# Side-chain swaps in a minibinder against a carboxymuconolactone decarboxylase-like protein

The target was a carboxymuconolactone decarboxylase-like domain-containing protein from Parvibaculaceae.

Target sequence: MTQNIGPISWFAERSLRKMEKRYDYSFDYVRYLWHVSRPAFRRFTFGFMWFATGREVLPADASAVAGIVSTLHADCGPCTQITVNIAAEAGVSASVLSAAVSGDLNALPENLALVYRFTHAVVNADYNAGEMREEVIKLYGEKSLADMAAVIAAGQVYPSLKRTLGFGETCLKVTVNQHDVDAHRLGAKAAA

Starting binder sequence: NLNPVPHNLGFAAMYTLLDVIDKYLDASGEELSEEERDRKRRELLAEMGAPPGFYEQYMRRIRQ

A model of the two together, with the target as the first chain:
Amino acid sequence: MTQNIGPISWFAERSLRKMEKRYDYSFDYVRYLWHVSRPAFRRFTFGFMWFATGREVLPADASAVAGIVSTLHADCGPCTQITVNIAAEAGVSASVLSAAVSGDLNALPENLALVYRFTHAVVNADYNAGEMREEVIKLYGEKSLADMAAVIAAGQVYPSLKRTLGFGETCLKVTVNQHDVDAHRLGAKAAA
Amino acid sequence: NLNPVPHNLGFAAMYTLLDVIDKYLDASGEELSEEERDRKRRELLAEMGAPPGFYEQYMRRIRQ
């Protein structure tokens, strides 16, 4: 006999609805996991989401740039959009967010352009990542590198999970400060 | 007291879940000591499938 005295599905659904309203983002893929596999839901919610909270010291703007580049590479417009929305809420300037979404590195401060290039190299498995990694360590420190690793990896996991479950979406425009910005295509589709 | 503003989806999800739990506990009208609140939070998370020790690790992370 279970000890599920409270309405467990109520807590999950209430939380998802609040998040969807706050960030204009669909969690239907999470509802699917809850419906078809409680163990998969548990591992995603309490295992992976804990990993994805990895930010101890990484500044919000660097975290946003890494997340934007990673999610754009994985061809997930909604993932990029929620990354932008959360970063704007945290005070990251619209100019930084727009530049990262559009791929305009010349509009980024030098330190953030480095984060852009490093993240791009990492997600493409570029041999030059090693040199940029050392620059990131010099500029941000090793704890920030560890934070960045979690952000970059999480940015690849959400889109892959969503596409596997049939909830994948792509979008060429991302809204920054009420203005549409054409997203710079980084994935295999952009090469076609 | 659970702040700051989240920097990524993982933080946002965890803050939201705990806020929902706290509002549920507040709706009972019963005054809870901090110890009682922590116990009830832990119990509810466990019912949702959280592994042992999750609450303690989570609270350390979000309070820093």

All structures and binding outcomes here were computed, and none has experimental support.

## P51->R + Y58->L

According to the structural model, P51->R + Y58->L greatly decreased binding relative to the starting design. Binder P51, in the loop before helix 3, had rested against target F46, and binder Y58, in helix 3, against target W50. The variant could not be placed reliably on the target, so its contacts offered no explanation. The starting design remained the incumbent.

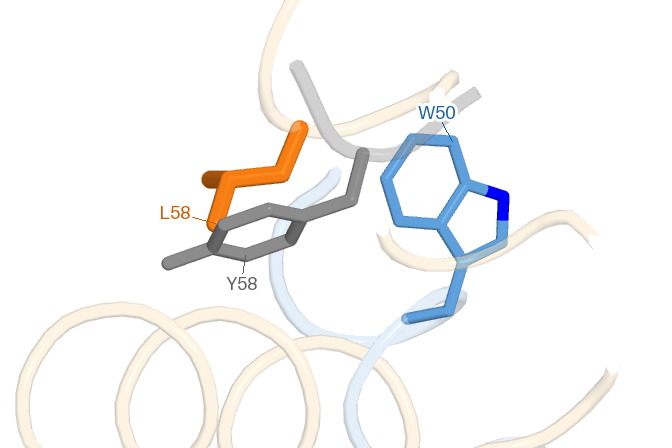
Y58->L beside target W50, with the variant laid onto the earlier design's pose, the old side chain gray, the new one orange and the target residue blue. Each close-up shows one of several predicted models, with close polar atoms joined by dashes; the description keeps to bonds found in a majority of the models.

## K23->E + Y58->M

In silico, K23->E + Y58->M raised affinity substantially. On binder helix 1, K23 had sat close to another positive charge, target K18, whereas glutamate formed salt bridges with target R14 and K18. Binder M58 only grazed target W50, so the charge reversal seemed the likelier source of the gain, although it was not tested alone. Both swaps were carried forward.

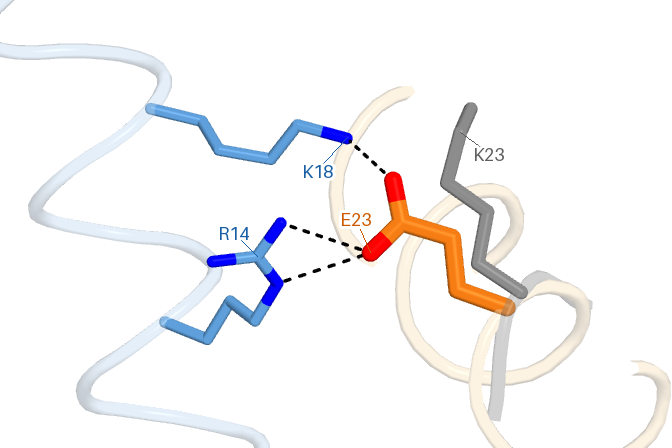
K23->E with target R14 and K18.

## T16->N + Q57->I

T16->N + Q57->I left the binder's predicted hold looser than the incumbent's. Binder T16, in helix 1, had fitted against target S15, K18 and M19; asparagine hydrogen-bonded to S15 and kept M19 but gave up K18. In helix 3, isoleucine met target W50 as glutamine had. Packing against target W10 and M49 also thinned, perhaps outweighing the new hydrogen bonds.

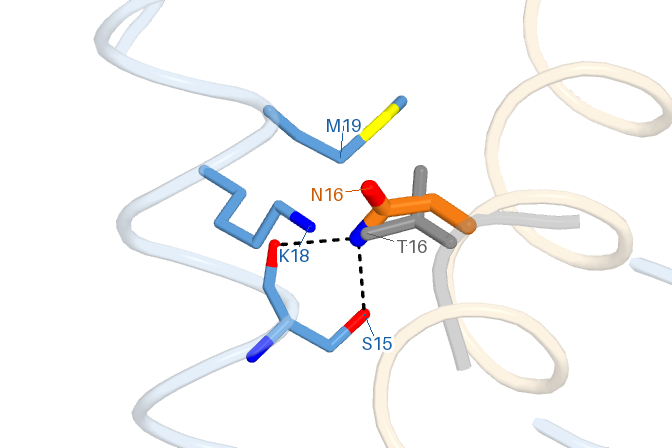
T16->N among target S15, K18 and M19.

## N8->R + E23->K

With N8->R + E23->K, the binder was expected to bind far worse than the incumbent. In the binder's opening loop, arginine preserved the hydrogen bond to the backbone of target A52 and added packing on target T53 and V151. Lysine, however, gave up the salt bridges to target R14 and K18 and put like charges together again, probably the larger cost.

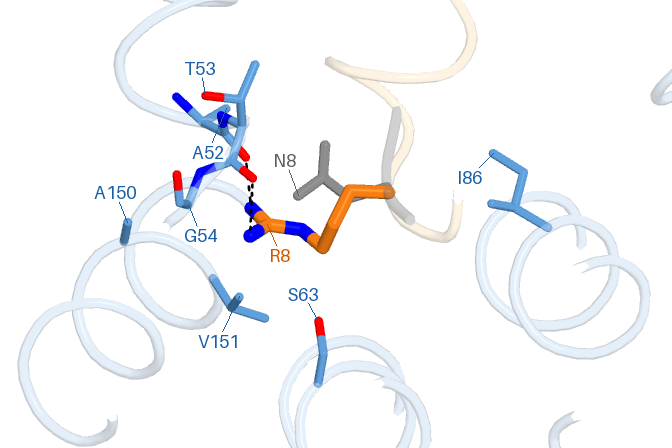
N8->R with nearby target residues, including A52, T53 and V151.

## L17->F + Q57->D

Taken as a pair, L17->F + Q57->D appeared to disfavor binding in the model. Binder L17, in helix 1, had only brushed target S15 and F46, while phenylalanine packed against both and against target T45. Aspartate stayed on target W50. Binder P51 lost target F46 and binder R61 lost a backbone hydrogen bond, but other contacts formed, leaving no clear explanation.

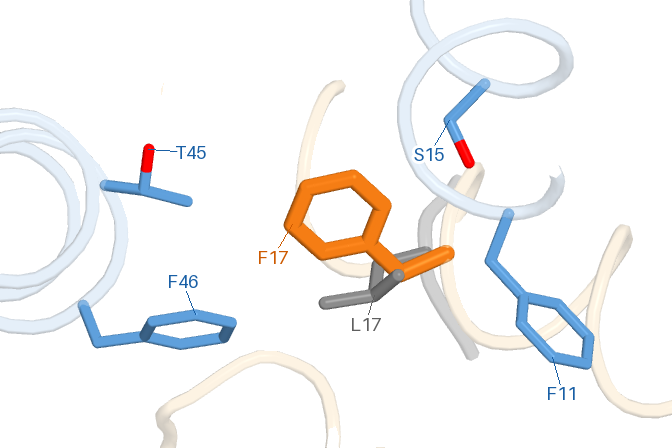
L17->F near target F11, S15, T45 and F46.

## G10->M + F11->E

The computed verdict on G10->M + F11->E, both in helix 1, was essentially unchanged binding. Methionine reached target F48, M49, A52 and Y158 from a position where glycine had made little contact. Glutamate kept the phenylalanine's contact with target T53 and added a salt bridge to target R55. Shifts elsewhere, including binder L9 leaving target I86, may have offset these additions. The incumbent stayed.

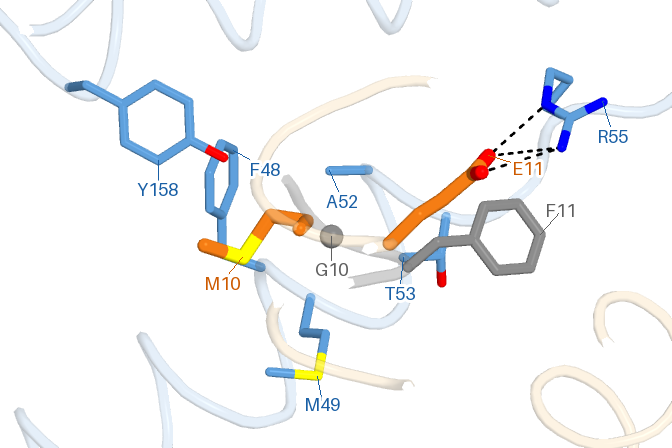
G10->M + F11->E with target F48, M49, A52, T53, R55 and Y158.

## L9->Y + A50->L

The structural model indicated that L9->Y + A50->L sharply decreased binding. Binder L9, in helix 1, had nestled among target M49, I86 and Y158, and binder A50, in the loop after helix 2, had lain against target F46. Either larger side chain might have crowded its hydrophobic site, but no dependable bound structure emerged to show it.

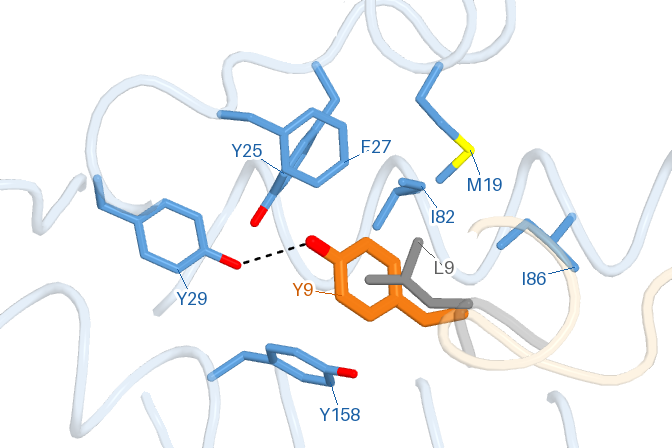
L9->Y with target M19, Y25, F27, Y29, I82, I86 and Y158.

## D19->L + M48->S

In silico, D19->L + M48->S lowered affinity by a wide margin. Binder D19, in helix 1, had formed a salt bridge with target K18, and leucine found no lasting partner. Binder M48, in helix 2, had packed against target F11, A12 and F46, a patch that the short, polar serine scarcely reached. Either loss could have accounted for the drop.

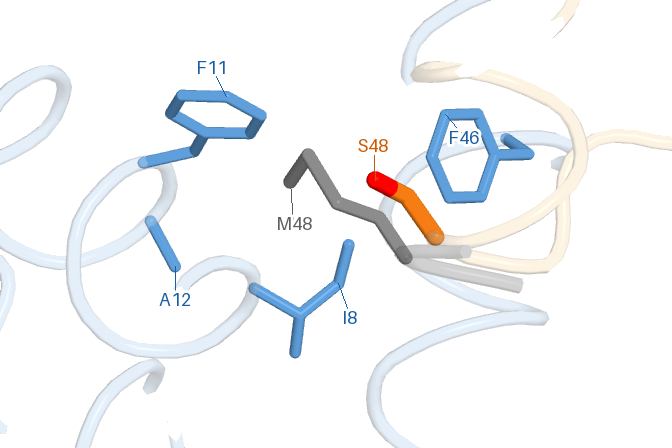
M48->S beside target I8, F11, A12 and F46.

## M48->Y + F54->L

M48->Y + F54->L loosened the modelled grip relative to the incumbent. Tyrosine kept the methionine's partners and extended to target I8, W34 and F41. In helix 3, leucine still touched target F46 and W50, though without an aromatic ring to set against theirs. Poorer ring packing or the tyrosine's bulk might have been responsible; the variant did not separate them.

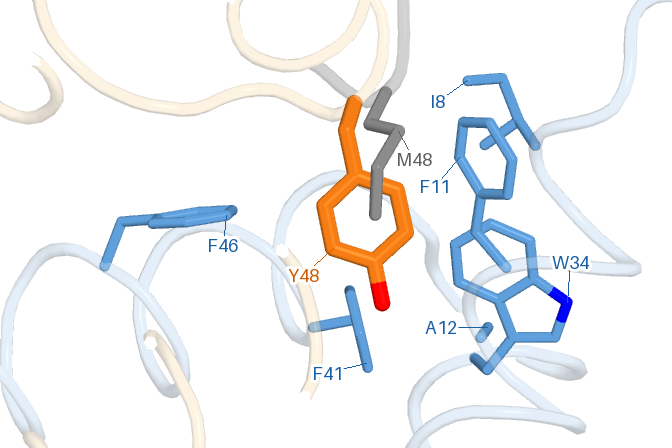
M48->Y among target I8, F11, A12, W34, F41 and F46.

## A50->L

With A50->L alone, the binder was predicted to bind far worse. Leucine lay on target F46 just as alanine had, but binder M48 lost target A12 and binder M14 lost target M49. The branched side chain may have fitted this loop poorly and shifted the surrounding packing. This swap could have sufficed to sink the earlier pairing, leaving the effect of L9->Y unresolved.

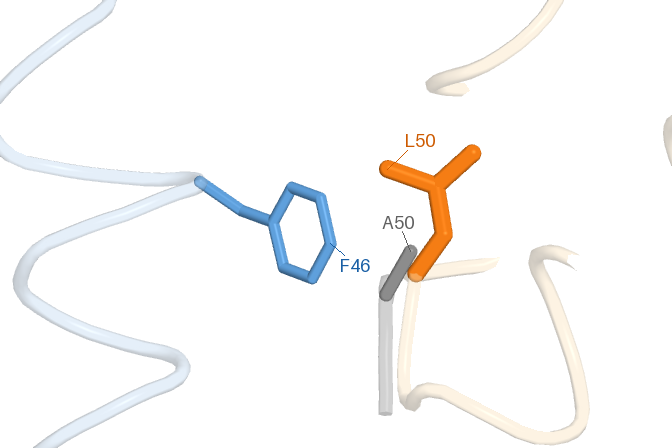
A50->L next to target F46.

## F11->E + Q57->D

Taken together, F11->E + Q57->D appeared to favor binding in the model. Binder E11 again kept target T53 and formed a salt bridge with target R55. Binder D57 retained the packing on target W50 and added a hydrogen bond, as a carboxylate can with an indole NH. Each swap had appeared with another partner without a gain, so neither could take sole credit. This variant became the incumbent.

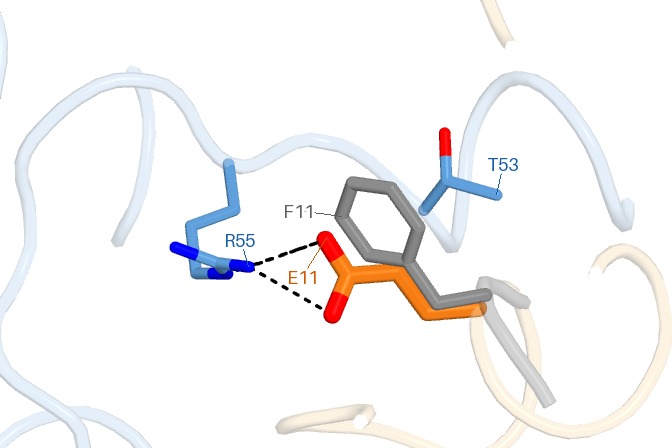
F11->E with target T53 and R55.

## L17->Y

The predicted verdict on L17->Y was binding about equal to the new incumbent's. Leucine had touched target F46; tyrosine instead lay against target F11, S15 and T45 and hydrogen-bonded to the T45 backbone. Meanwhile, binder Y24 and L44 lost target F11, suggesting that the ring mostly redistributed the packing. The swap was not kept.

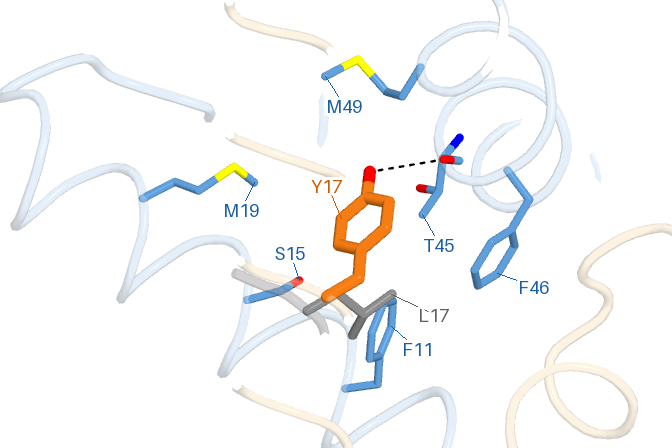
L17->Y amid target F11, S15, M19, T45, F46 and M49.

## L17->D + D57->Y

According to the structural model, L17->D + D57->Y left binding largely unaffected. Aspartate exchanged the leucine's contact with target F46 for a hydrogen bond to target S15. Tyrosine packed on target W50 and T53 and hydrogen-bonded to T53 instead of W50, while binder R61 lost its own bond to T53. These looked like even trades, and the incumbent stood.

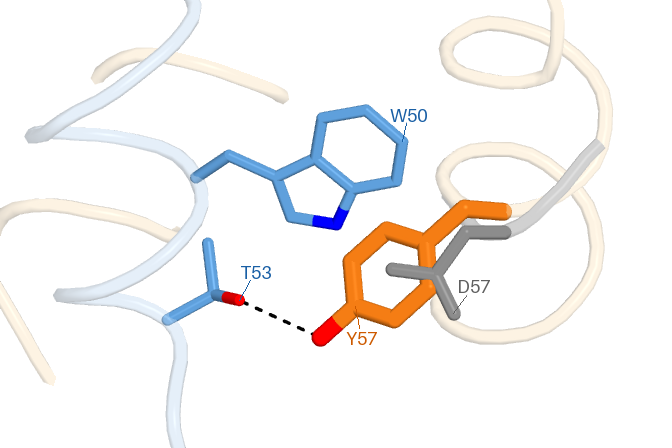
D57->Y beside target W50 and T53.

## P6->M + N8->V

In silico, P6->M + N8->V, both in the opening loop, lowered affinity. Proline had rested on target I86, and asparagine had packed against target T53 and hydrogen-bonded to its backbone. Both replacements made only glancing contacts. Placing a nonpolar side chain beside the target's backbone at binder position 8 may have unsettled the loop, though the methionine could also have contributed.

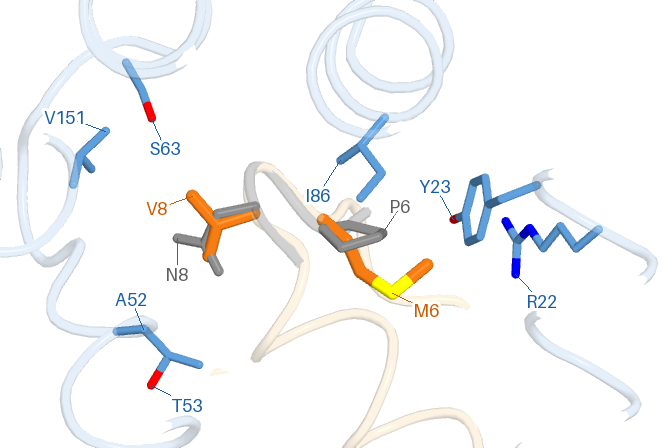
P6->M + N8->V with target R22, Y23, A52, T53, S63, I86 and V151.

## Y24->E

Y24->E left the predicted hold about as it was. In helix 1, glutamate kept the tyrosine's contact with target F11, touched target W10 and formed a salt bridge with target R14. That arginine already had a partner in binder E23, which may have limited the benefit, and binder N8 lost its contacts with target T53. The swap was not carried forward.

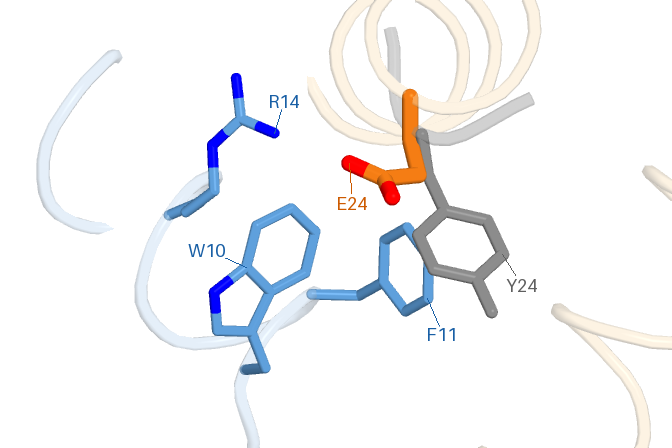
Y24->E near target W10, F11 and R14.

## P6->F + A50->M

With P6->F + A50->M, the binder was expected to bind about as well as the incumbent, which stayed. Phenylalanine traded the proline's contact with target I86 for one with target R22. Methionine rested on target F46 as alanine had, while binder L17 and F54 came off that ring. Its flexible, unbranched chain may have been easier to accommodate than leucine, although the two were tried in different backgrounds.

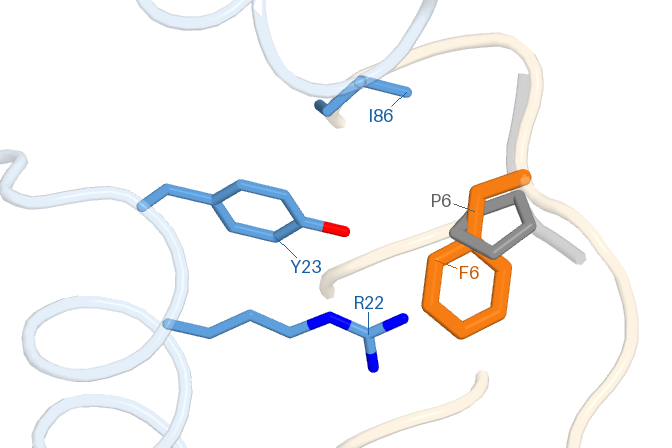
P6->F with target R22, Y23 and I86.

## E11->F + Y24->L

Taken as a pair, E11->F + Y24->L appeared to disfavor binding strongly in the model. Phenylalanine lay against target T53 and R55 but could not replace the salt bridge, while leucine maintained the contact with target F11. Binder D57 also lost its hydrogen bond to target W50, and binder P51 came away from target F46 and W50. The missing charge pair was a plausible cause, though the leucine could have contributed.

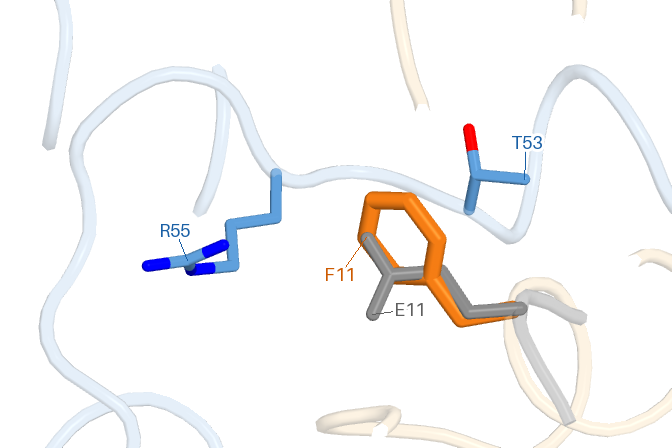
E11->F beside target T53 and R55.

## N8->D

The computed verdict on N8->D was improved binding. Aspartate gave up the asparagine's hydrogen bond to the backbone of target T53 and only skimmed target T53 and I86, so its own contacts did not explain the gain. Elsewhere, binder L9 picked up target Y25 and binder M14 gained target T45 and F46, while some other packing was lost. That resettling, or an added negative charge in the neighborhood of target R55, may have helped. The swap was kept.

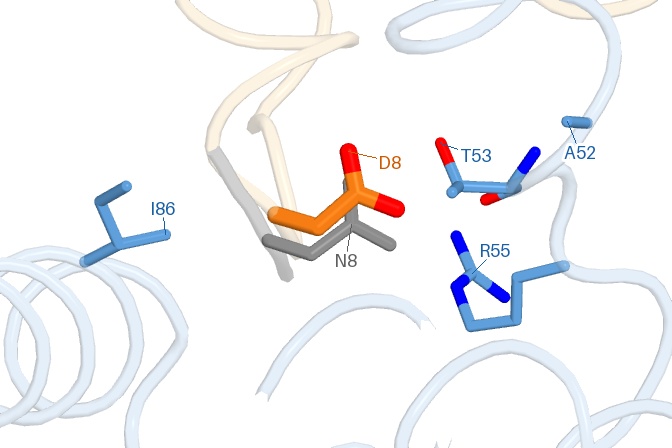
N8->D with target A52, T53, R55 and I86.

## The design with N8->D + F11->E + K23->E + Q57->D + Y58->M

The last variant was the best overall and was predicted to bind far better than the starting design, with a confidently modelled interface.

Final binder sequence: NLNPVPHDLGEAAMYTLLDVIDEYLDASGEELSEEERDRKRRELLAEMGAPPGFYEDMMRRIRQ

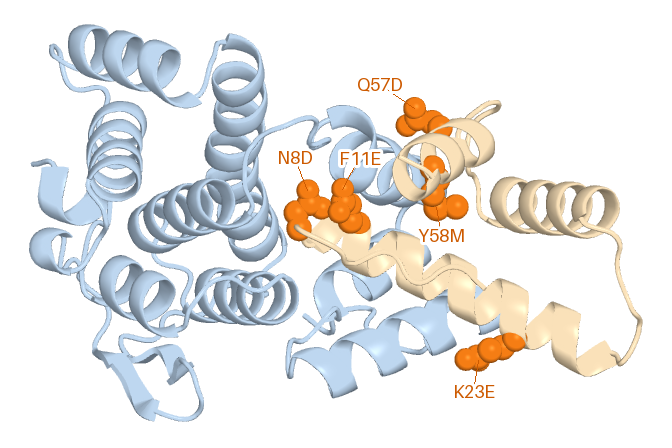
The whole final complex, with the target pale blue, the binder pale orange and the side chains that differ from the start as orange spheres.

## What this target wants from a binder

The predictions favored acidic side chains facing the target's positive charges: binder E23 opposite target R14 and K18, binder D19 near the same lysine, and binder E11 opposite target R55. They also preferred aspartate to asparagine at binder position 8. At binder position 57, they favored a side chain able to hydrogen-bond, such as aspartate reaching target W50.

Hydrophobic packing carried much of the remaining modelled interface. Binder L9 sat among target Y25, F27, I82, I86 and Y158, and binder V20, I21, Y24 and L44 gathered around target F11. Binder M14, A50, P51 and F54 covered the aromatic patch formed by target F46, W50 and F51. Extra bulk at binder positions 10, 17 and 48 added contacts, but none of those variants was predicted to bind better.

The predictions argued most clearly against leucine at binder position 50 and, from paired swaps, lysine at position 23. With less certainty, since each change came with another, they also disfavored removing the acids at binder positions 11 and 19, or replacing binder M48 with a small polar residue.